Scientist: How does a binder grip a surface where greasy side chains and small residues like glycine lie among charged and polar groups? That is the problem at this site on a NIPSNAP domain-containing protein from Prolixibacteraceae.

The target sequence is: MKELIGNTFNAALSKNNNMECYIELWKEKEIWKKLPKNEKESYLNQIGPHMAELLGKDVEIVGWGTNKPSTVNRAEFDFFAVWKFPDCETMEEFETAIATAGWYNYFSQINVSGELVSPEDVIRKMIY

The starting minibinder, 63 residues long, is: MVSEKLKEFLEKLKNGEAPKSQAKFLLAFVRVFAEYNPDIPEYKEIEKKAEEFLAEKEKEEAQ

Computed backbone of the complex, before any changes:
Amino acid sequence: MKELIGNTFNAALSKNNNMECYIELWKEKEIWKKLPKNEKESYLNQIGPHMAELLGKDVEIVGWGTNKPSTVNRAEFDFFAVWKFPDCETMEEFETAIATAGWYNYFSQINVSGELVSPEDVIRKMIY
Amino acid sequence: MVSEKLKEFLEKLKNGEAPKSQAKFLLAFVRVFAEYNPDIPEYKEIEKKAEEFLAEKEKEEAQ
């Protein structure tokens, strides 16, 4: 009777890898810098709760930070936030709401987004 | 002045009905608002409730 040695269930290697990563990098425009503090706070008091309504149970805030001035090949932005969204639809709703709320009137921003994949998947694309 | 949406959020926190991510996001704003507006006690109330809510959620996820 031959024993099956070395067979494995490859199905266990397939797991939840459909999170969408979203990275915001922003800096203040002069129009924002010139606002009185109470008007800055008023705007943030409006946009914060408005955006929060879009944050369902599976949205993850990875973190926020200040972009270090001494970073090699530094992006020309001062703040960053890193998010994980459960799907593209949720991410696109968030993107639309930020634009509609007038965020880009006050802040210069670039975004990075894409599905989180294995490092192997990225390396394959770089070679091929 | 505390916005109507933040007052609604306080009620969600009291009822345990807010998503964890929503509470984390709004807590960041409320902490700063409370710091800059110590004469508006509602910001500290919301801050405290959000912190309590998140601590409770962390305990539930650990079980």
């Amino acid at each position: 009777m031959k024993e099956l040695i070395g067979n494995t269930f490859n199905a266990a290697l397939s797991k939840n890898n459909n999170m969408e990563c979203y990275i915001e990098l922003w800096k203040e425009k002069e129009i924002w810098k010139k606002l009185p503090k109470n008007e800055k706070e008023s705007y943030l008091n409006q946009i914060g709760p408005h955006m929060a309504e879009l944050l369902g149970k599976d949205v993850e805030i990875v973190g926020w930070g200040t972009n270090k001035p001494s970073t090699v090949n530094r992006a020309e932005f001062d703040f960053f936030a890193v998010w994980k969204f459960p799907d593209c639809e949720t991410m696109e709703e968030f993107e639309t709401a930020i634009a509609t709320a007038g965020w880009y009137n006050y802040f210069s921003q670039i975004n990075v987004s894409g599905e989180l994949v294995s490092p192997e998947d990225v390396i394959r694309k770089m070679i091929y | 002045m505390v916005s109507e949406k933040l007052k609604e959020f306080l009620e969600k926190l009291k009822n345990g009905e807010a998503p964890k991510s929503q509470a984390k996001f709004l807590l960041a704003f409320v902490r700063v608002f409370a710091e800059y507006n110590p004469d508006i006690p509602e910001y500290k109330e919301i801050e405290k409730k959000a912190e309590e809510f998140l601590a409770e959620k962390e305990k539930e996820e650990a079980q």

Colleague: It has to cover the nonpolar surface while leaving polar groups with water or a partner. Here the binder's second helix lies along the site, with further contacts from the other helices and loops. All the structures and binding effects are computed predictions, not measurements.

Scientist: The first candidate is Leu26→Val, in the binder's second helix. The leucine rests against target Gly48, Pro49 and Ala52. Is that a favourable change for binding?

Colleague: No, it is predicted to be unfavourable. Valine only grazes target Pro49 and Ala52, and binder Ser21 loses contact with target Val59. The shorter side chain probably leaves a gap, which new hydrogen bonds from the binder's N-terminus to target Asn45 do not offset.

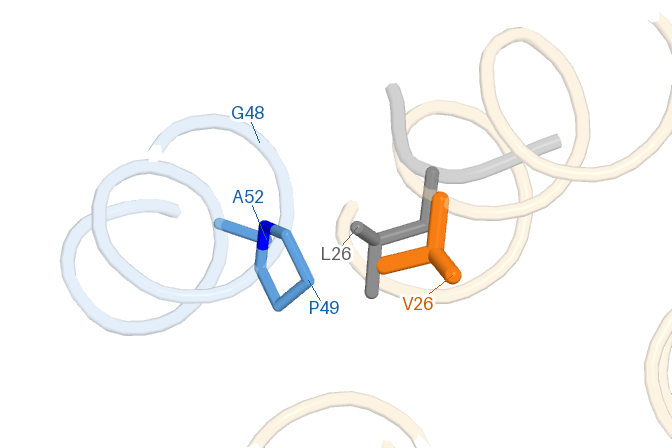
Leu26→Val near target Gly48, Pro49 and Ala52, with the old side chain gray, the new one orange and target residues blue. Dashes in these pictures mark polar contacts in a single prediction; a bond that most other predictions lack is treated as absent in the text.

Scientist: Does Leu26→Glu, facing those same target residues, give better affinity than the starting design has?

Colleague: No, predicted affinity is far poorer, and no reliable binding arrangement emerges. A carboxylate would probably have to shed water against this nonpolar patch with little in return.

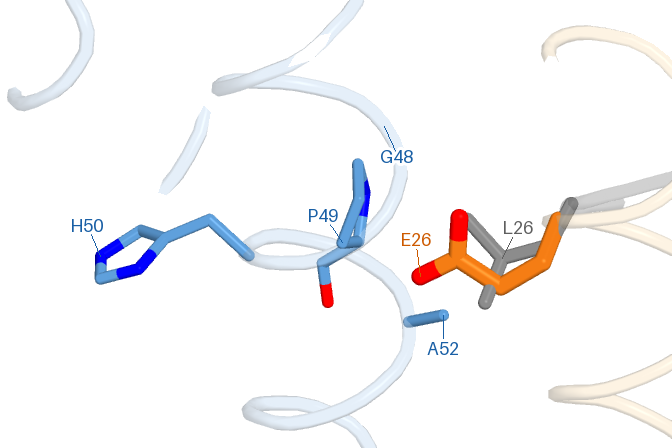
Leu26→Glu near target Gly48, Pro49, His50 and Ala52.

Scientist: One turn along, binder Phe29 contacts target Leu44, Gly48 and Trp64. Does Phe29→Ala damage the interface?

Colleague: Yes, predicted binding suffers greatly. The binder's placement becomes uncertain, but a methyl group presumably cannot cover the hydrophobic surface that the ring does.

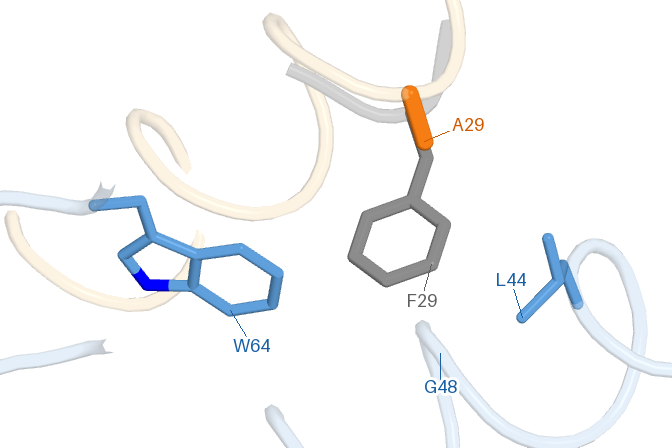
Phe29→Ala beside target Leu44, Gly48 and Trp64.

Scientist: Gln22, in the same binder helix, touches target Ala52 and hydrogen-bonds to its backbone. True or false: Gln22→Trp would outperform the starting design.

Colleague: False, it is expected to underperform. There is no dependable structure to inspect, though the bulky indole may be unable to reproduce glutamine's hydrogen bond.

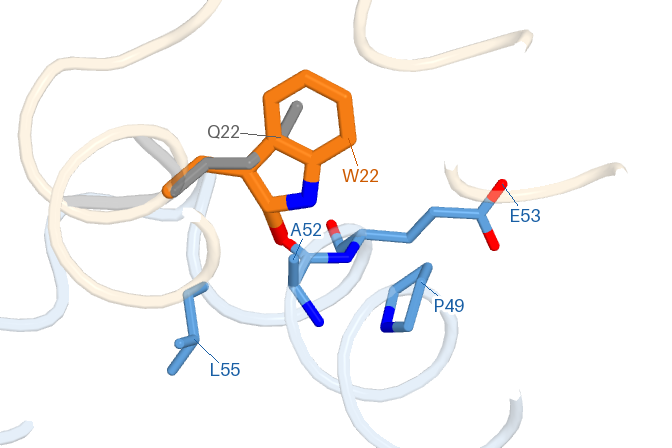
Gln22→Trp with target Pro49, Ala52, Glu53 and Leu55.

Scientist: Ala18 sits in a binder loop and makes no lasting target contact. How would binding shift with Ala18→Val?

Colleague: It is predicted to strengthen, making this the best design so far. Valine makes no lasting contact either, so the contacts do not explain the gain.

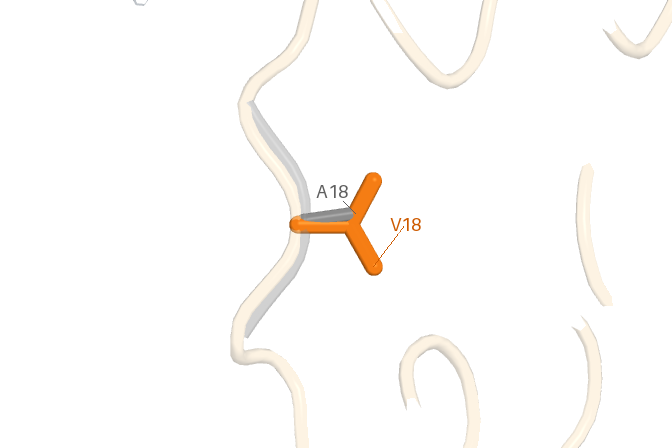
Ala18→Val, with no target residue close enough to draw.

Scientist: With Val18 kept, consider Ser21→Gln at the start of the second helix. The serine touches target Val59 and hydrogen-bonds to the backbone of target Gly56. Is this favourable?

Colleague: It is predicted to be neutral, so serine stays. Glutamine bonds to the backbone of target Val59 instead, and binder Gln22 gains contact with target Leu55. Trading one backbone hydrogen bond for another may leave the balance much the same.

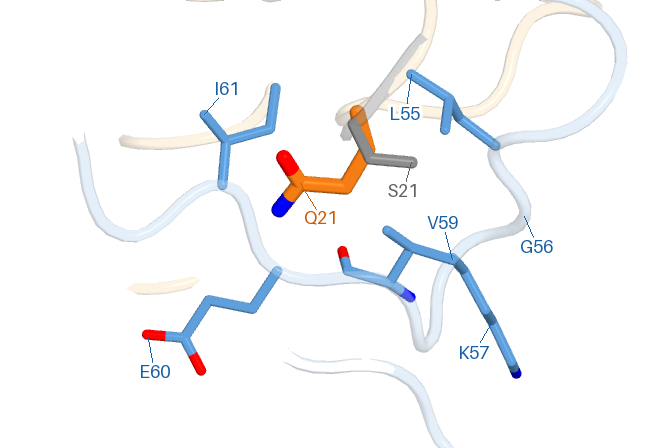
Ser21→Gln beside the target stretch that includes Gly56, Lys57 and Val59.

Scientist: Farther along that helix, binder Phe33 lies against target Leu44 and Asn45. Does Phe33→Thr give better affinity than the best design so far?

Colleague: No, computed affinity is much poorer, with no trustworthy placement of the binder. Small, polar threonine probably cannot replace the ring's broad packing surface.

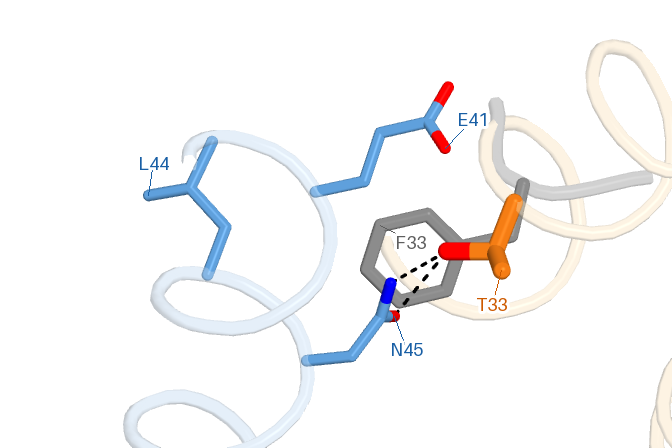
Phe33→Thr near target Glu41, Leu44 and Asn45.

Scientist: Glu47, in the binder's third helix, has no steady partner on the target. Does Glu47→Gln harm the interface?

Colleague: No, binding is expected to hold about level, and the change is not kept. Glutamine also finds no partner, suggesting that this charge matters little to the interface.

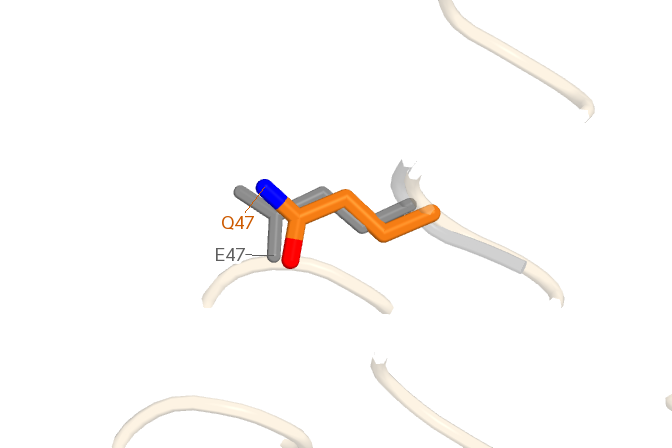
Glu47→Gln, with no target residue near enough to show.

Scientist: Back to binder Leu26, over target Gly48, Pro49 and Ala52. True or false: Leu26→Thr would outperform the best design so far.

Colleague: False, it is predicted to bind less well. Threonine only brushes target Pro49 and Ala52. Binder Ser21, Phe25 and Phe29 also lose contact with target Val59, Gly48 and Trp64, respectively. Like valine, it branches close to the backbone and seems too short to seat the helix properly.

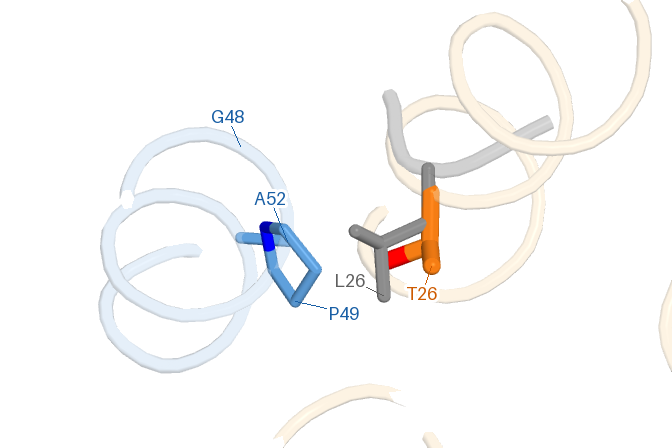
Leu26→Thr facing target Gly48, Pro49 and Ala52.

Scientist: How would binding shift with Phe29→Ile, replacing the ring that meets target Leu44, Gly48 and Trp64?

Colleague: It is predicted to weaken sharply, and the bound arrangement is uncertain. Since isoleucine is also hydrophobic, the position probably depends on the ring's reach or flat shape as well as its greasiness.

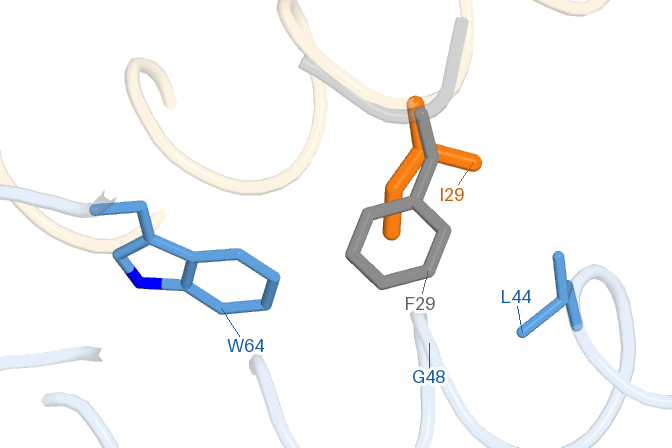
Phe29→Ile with target Leu44, Gly48 and Trp64.

Scientist: Is Gln22→Lys favourable? It replaces the amide that bonds to the backbone of target Ala52.

Colleague: No, the prediction is unfavourable. Lysine still touches Ala52 and forms a salt bridge with target Glu53, while binder Pro19 gains contact with target Lys57. But the backbone hydrogen bond is gone, and a salt bridge competing with water may be worth less.

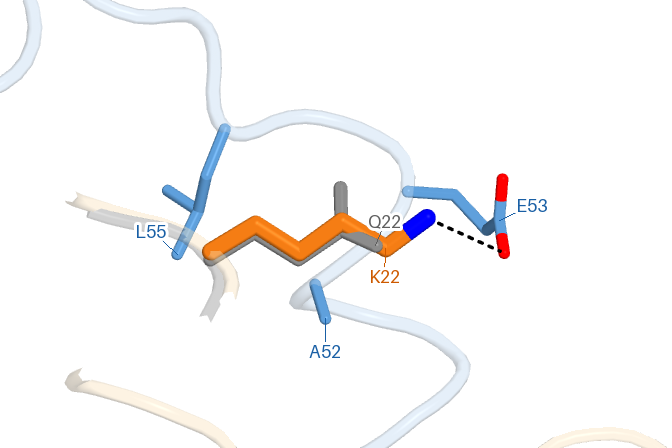
Gln22→Lys near target Ala52, Glu53 and Leu55.

Scientist: Binder Pro19, in the loop before the second helix, touches target Gly56. Does Pro19→Met improve affinity?

Colleague: No, predicted affinity is about equal, so proline stays. Methionine touches target Lys57 instead. Binder Ser3 gains contacts with target Asn45, while binder Ser21 loses target Val59, and these exchanges may cancel out.

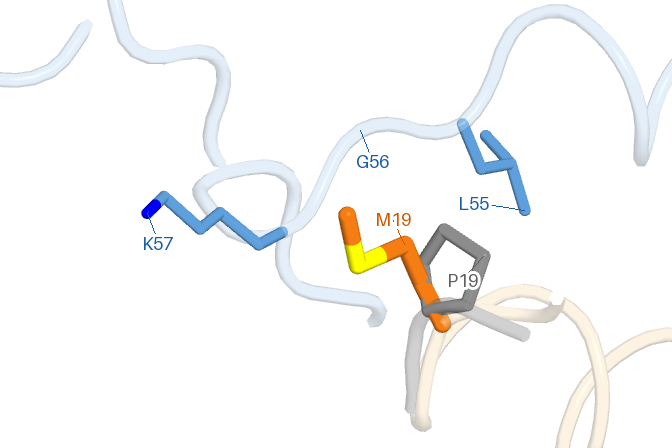
Pro19→Met beside target Leu55, Gly56 and Lys57.

Scientist: At the far end of the second helix, binder Tyr36 leans on target Lys37. Does Tyr36→Asn damage the interface?

Colleague: No, it is predicted to benefit binding, and this candidate becomes the best design so far. Asparagine keeps the contact with target Lys37 and adds a hydrogen bond to target Glu41. A compact amide probably suits this charged edge better than a large ring.

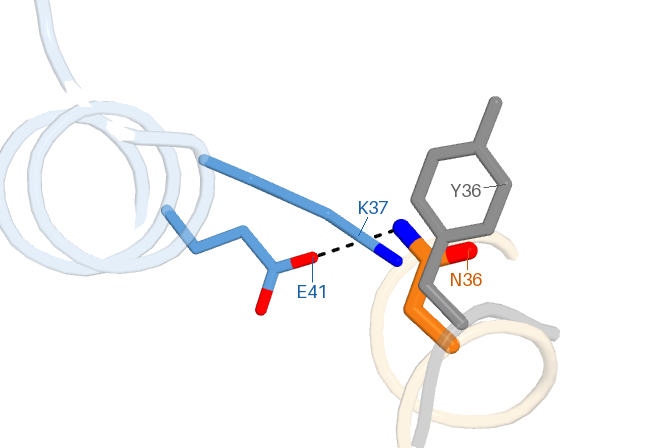
Tyr36→Asn with target Lys37 and Glu41.

Scientist: The binder now carries Val18 and Asn36. Its loop residue Asn37 also hydrogen-bonds to target Glu41. True or false: Asn37→Arg would outperform this design.

Colleague: False, it is expected to underperform. Arginine makes no persistent target contact, and binder Asn36 loses its contact with target Lys37. Despite carrying the opposite charge to target Glu41, the long side chain seems poorly placed to replace the short amide.

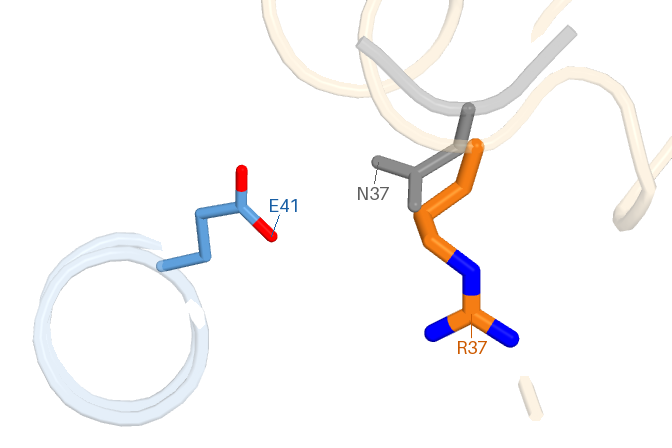
Asn37→Arg near target Glu41.

Scientist: With Asn36 present, how would binding shift under Phe33→Thr, at the ring that covers target Leu44 and Asn45?

Colleague: Predicted binding again weakens greatly, with no convincing bound structure. The added hydrogen bond nearby apparently cannot make up for losing the ring.

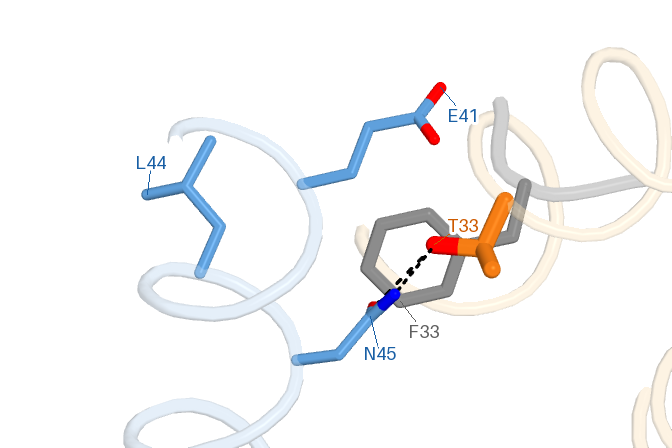
Phe33→Thr alongside target Glu41, Leu44 and Asn45.

Scientist: In the binder's first helix, Leu6 rests on target Pro49. Is Leu6→His a favourable change?

Colleague: No, it is computed to be unfavourable. Histidine still touches Pro49 and both contacts and hydrogen-bonds to target Asn45, while binder Phe33 reaches target Glu41. Those added contacts do not explain the loss, though partly burying a polar ring may cost more than they return.

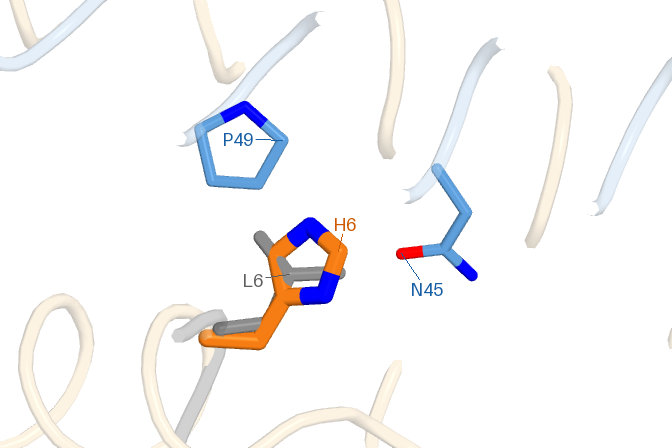
Leu6→His beside target Asn45 and Pro49.

Scientist: Binder Ser21 has its hydrogen bond to the backbone of target Gly56 and its contact with target Val59. Does Ser21→Pro give better affinity than the best design so far?

Colleague: Yes, predicted affinity is better, and Pro21 is carried forward with Val18 and Asn36. Proline gives up the hydrogen bond but nestles against target Gly56, Lys57 and Val59. Its ring probably fits this loop, and its rigidity may steady the start of the binder helix.

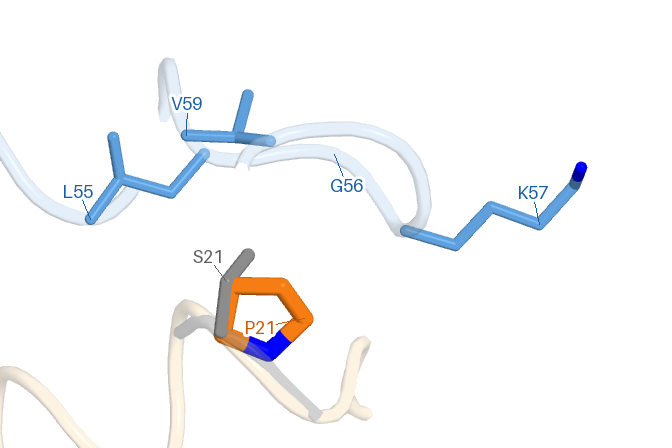
Ser21→Pro with target Leu55, Gly56, Lys57 and Val59.

Scientist: On that design, does Leu26→Phe damage the interface where leucine meets target Gly48, Pro49 and Ala52?

Colleague: Yes, modelled binding suffers badly. Phenylalanine touches target Pro49, Ala52 and Glu53 but misses Gly48, while binder Pro19 picks up target Lys57. The ring may be too bulky to settle where leucine does.

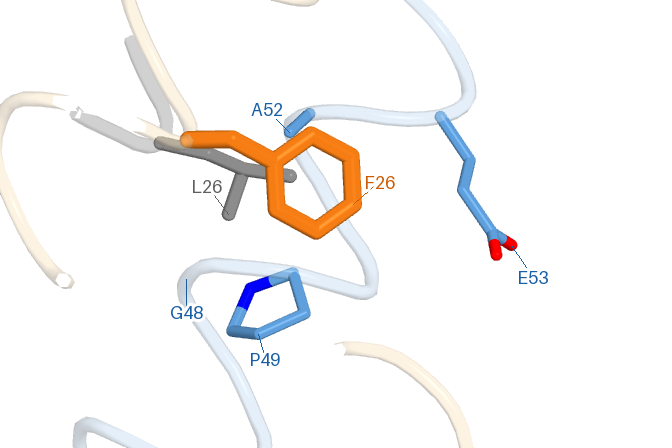
Leu26→Phe near target Gly48, Pro49, Ala52 and Glu53.

Scientist: True or false: Phe29→Arg, at the ring contacting target Leu44, Gly48 and Trp64, would outperform the best design so far.

Colleague: False, it is predicted to fall far short, and the binder cannot be placed with confidence. Arginine has length, but it probably brings a charge onto hydrophobic surface without reproducing the ring's fit.

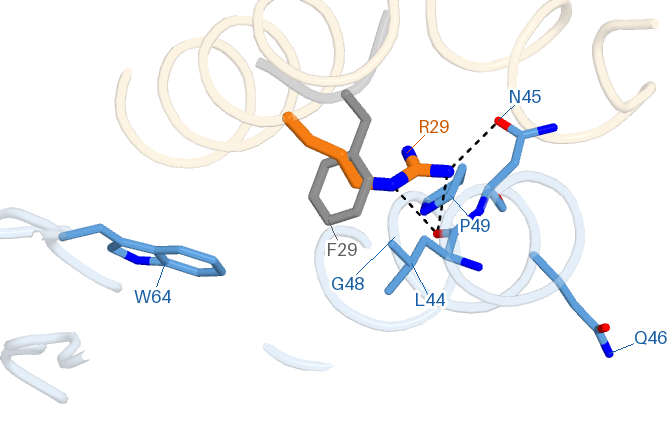
Phe29→Arg among target residues including Leu44, Gly48 and Trp64.

Scientist: Which design is best overall?

Colleague: The one combining Ala18→Val, Tyr36→Asn and Ser21→Pro. It is predicted to bind far better than the starting design, and its interface is modelled with confidence.

Its sequence is: MVSEKLKEFLEKLKNGEVPKPQAKFLLAFVRVFAENNPDIPEYKEIEKKAEEFLAEKEKEEAQ

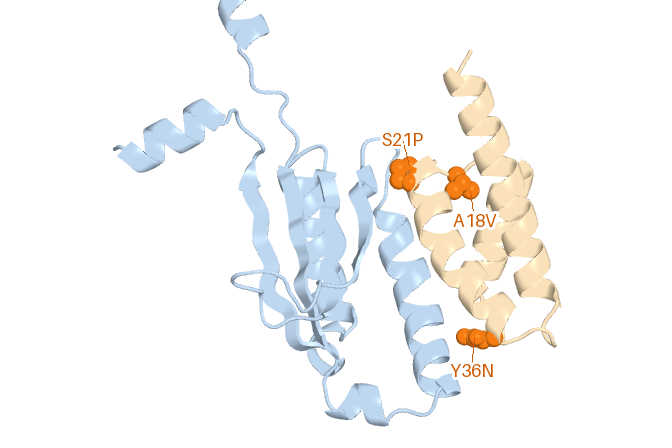
The whole final complex, with the target pale blue, the binder pale orange and side chains that differ from the start as orange spheres.

Scientist: So what does this target want from a binder?

Colleague: The predictions favour a helix with a closely fitted hydrophobic face. That means phenylalanine at binder position 29 against target Leu44, Gly48 and Trp64, another at 33 against target Leu44 and Asn45, and leucine at 26 over target Gly48, Pro49 and Ala52. Binder Phe25 reaches a broad patch including target Met51, Leu55, Ile61, Trp64 and Trp83, although no candidate tests it.

Around that face, they favour amides: binder Gln22 for the backbone of target Ala52, and binder Asn36 and Asn37 for target Glu41. They also prefer binder Leu6 on target Pro49, binder Pro21 against the target loop and, for unclear reasons, binder Val18.

They argue against shortening, enlarging or charging binder Leu26, removing the rings at 29 and 33, or trading the hydrogen-bonding amides at 22 and 37 for long, positively charged side chains.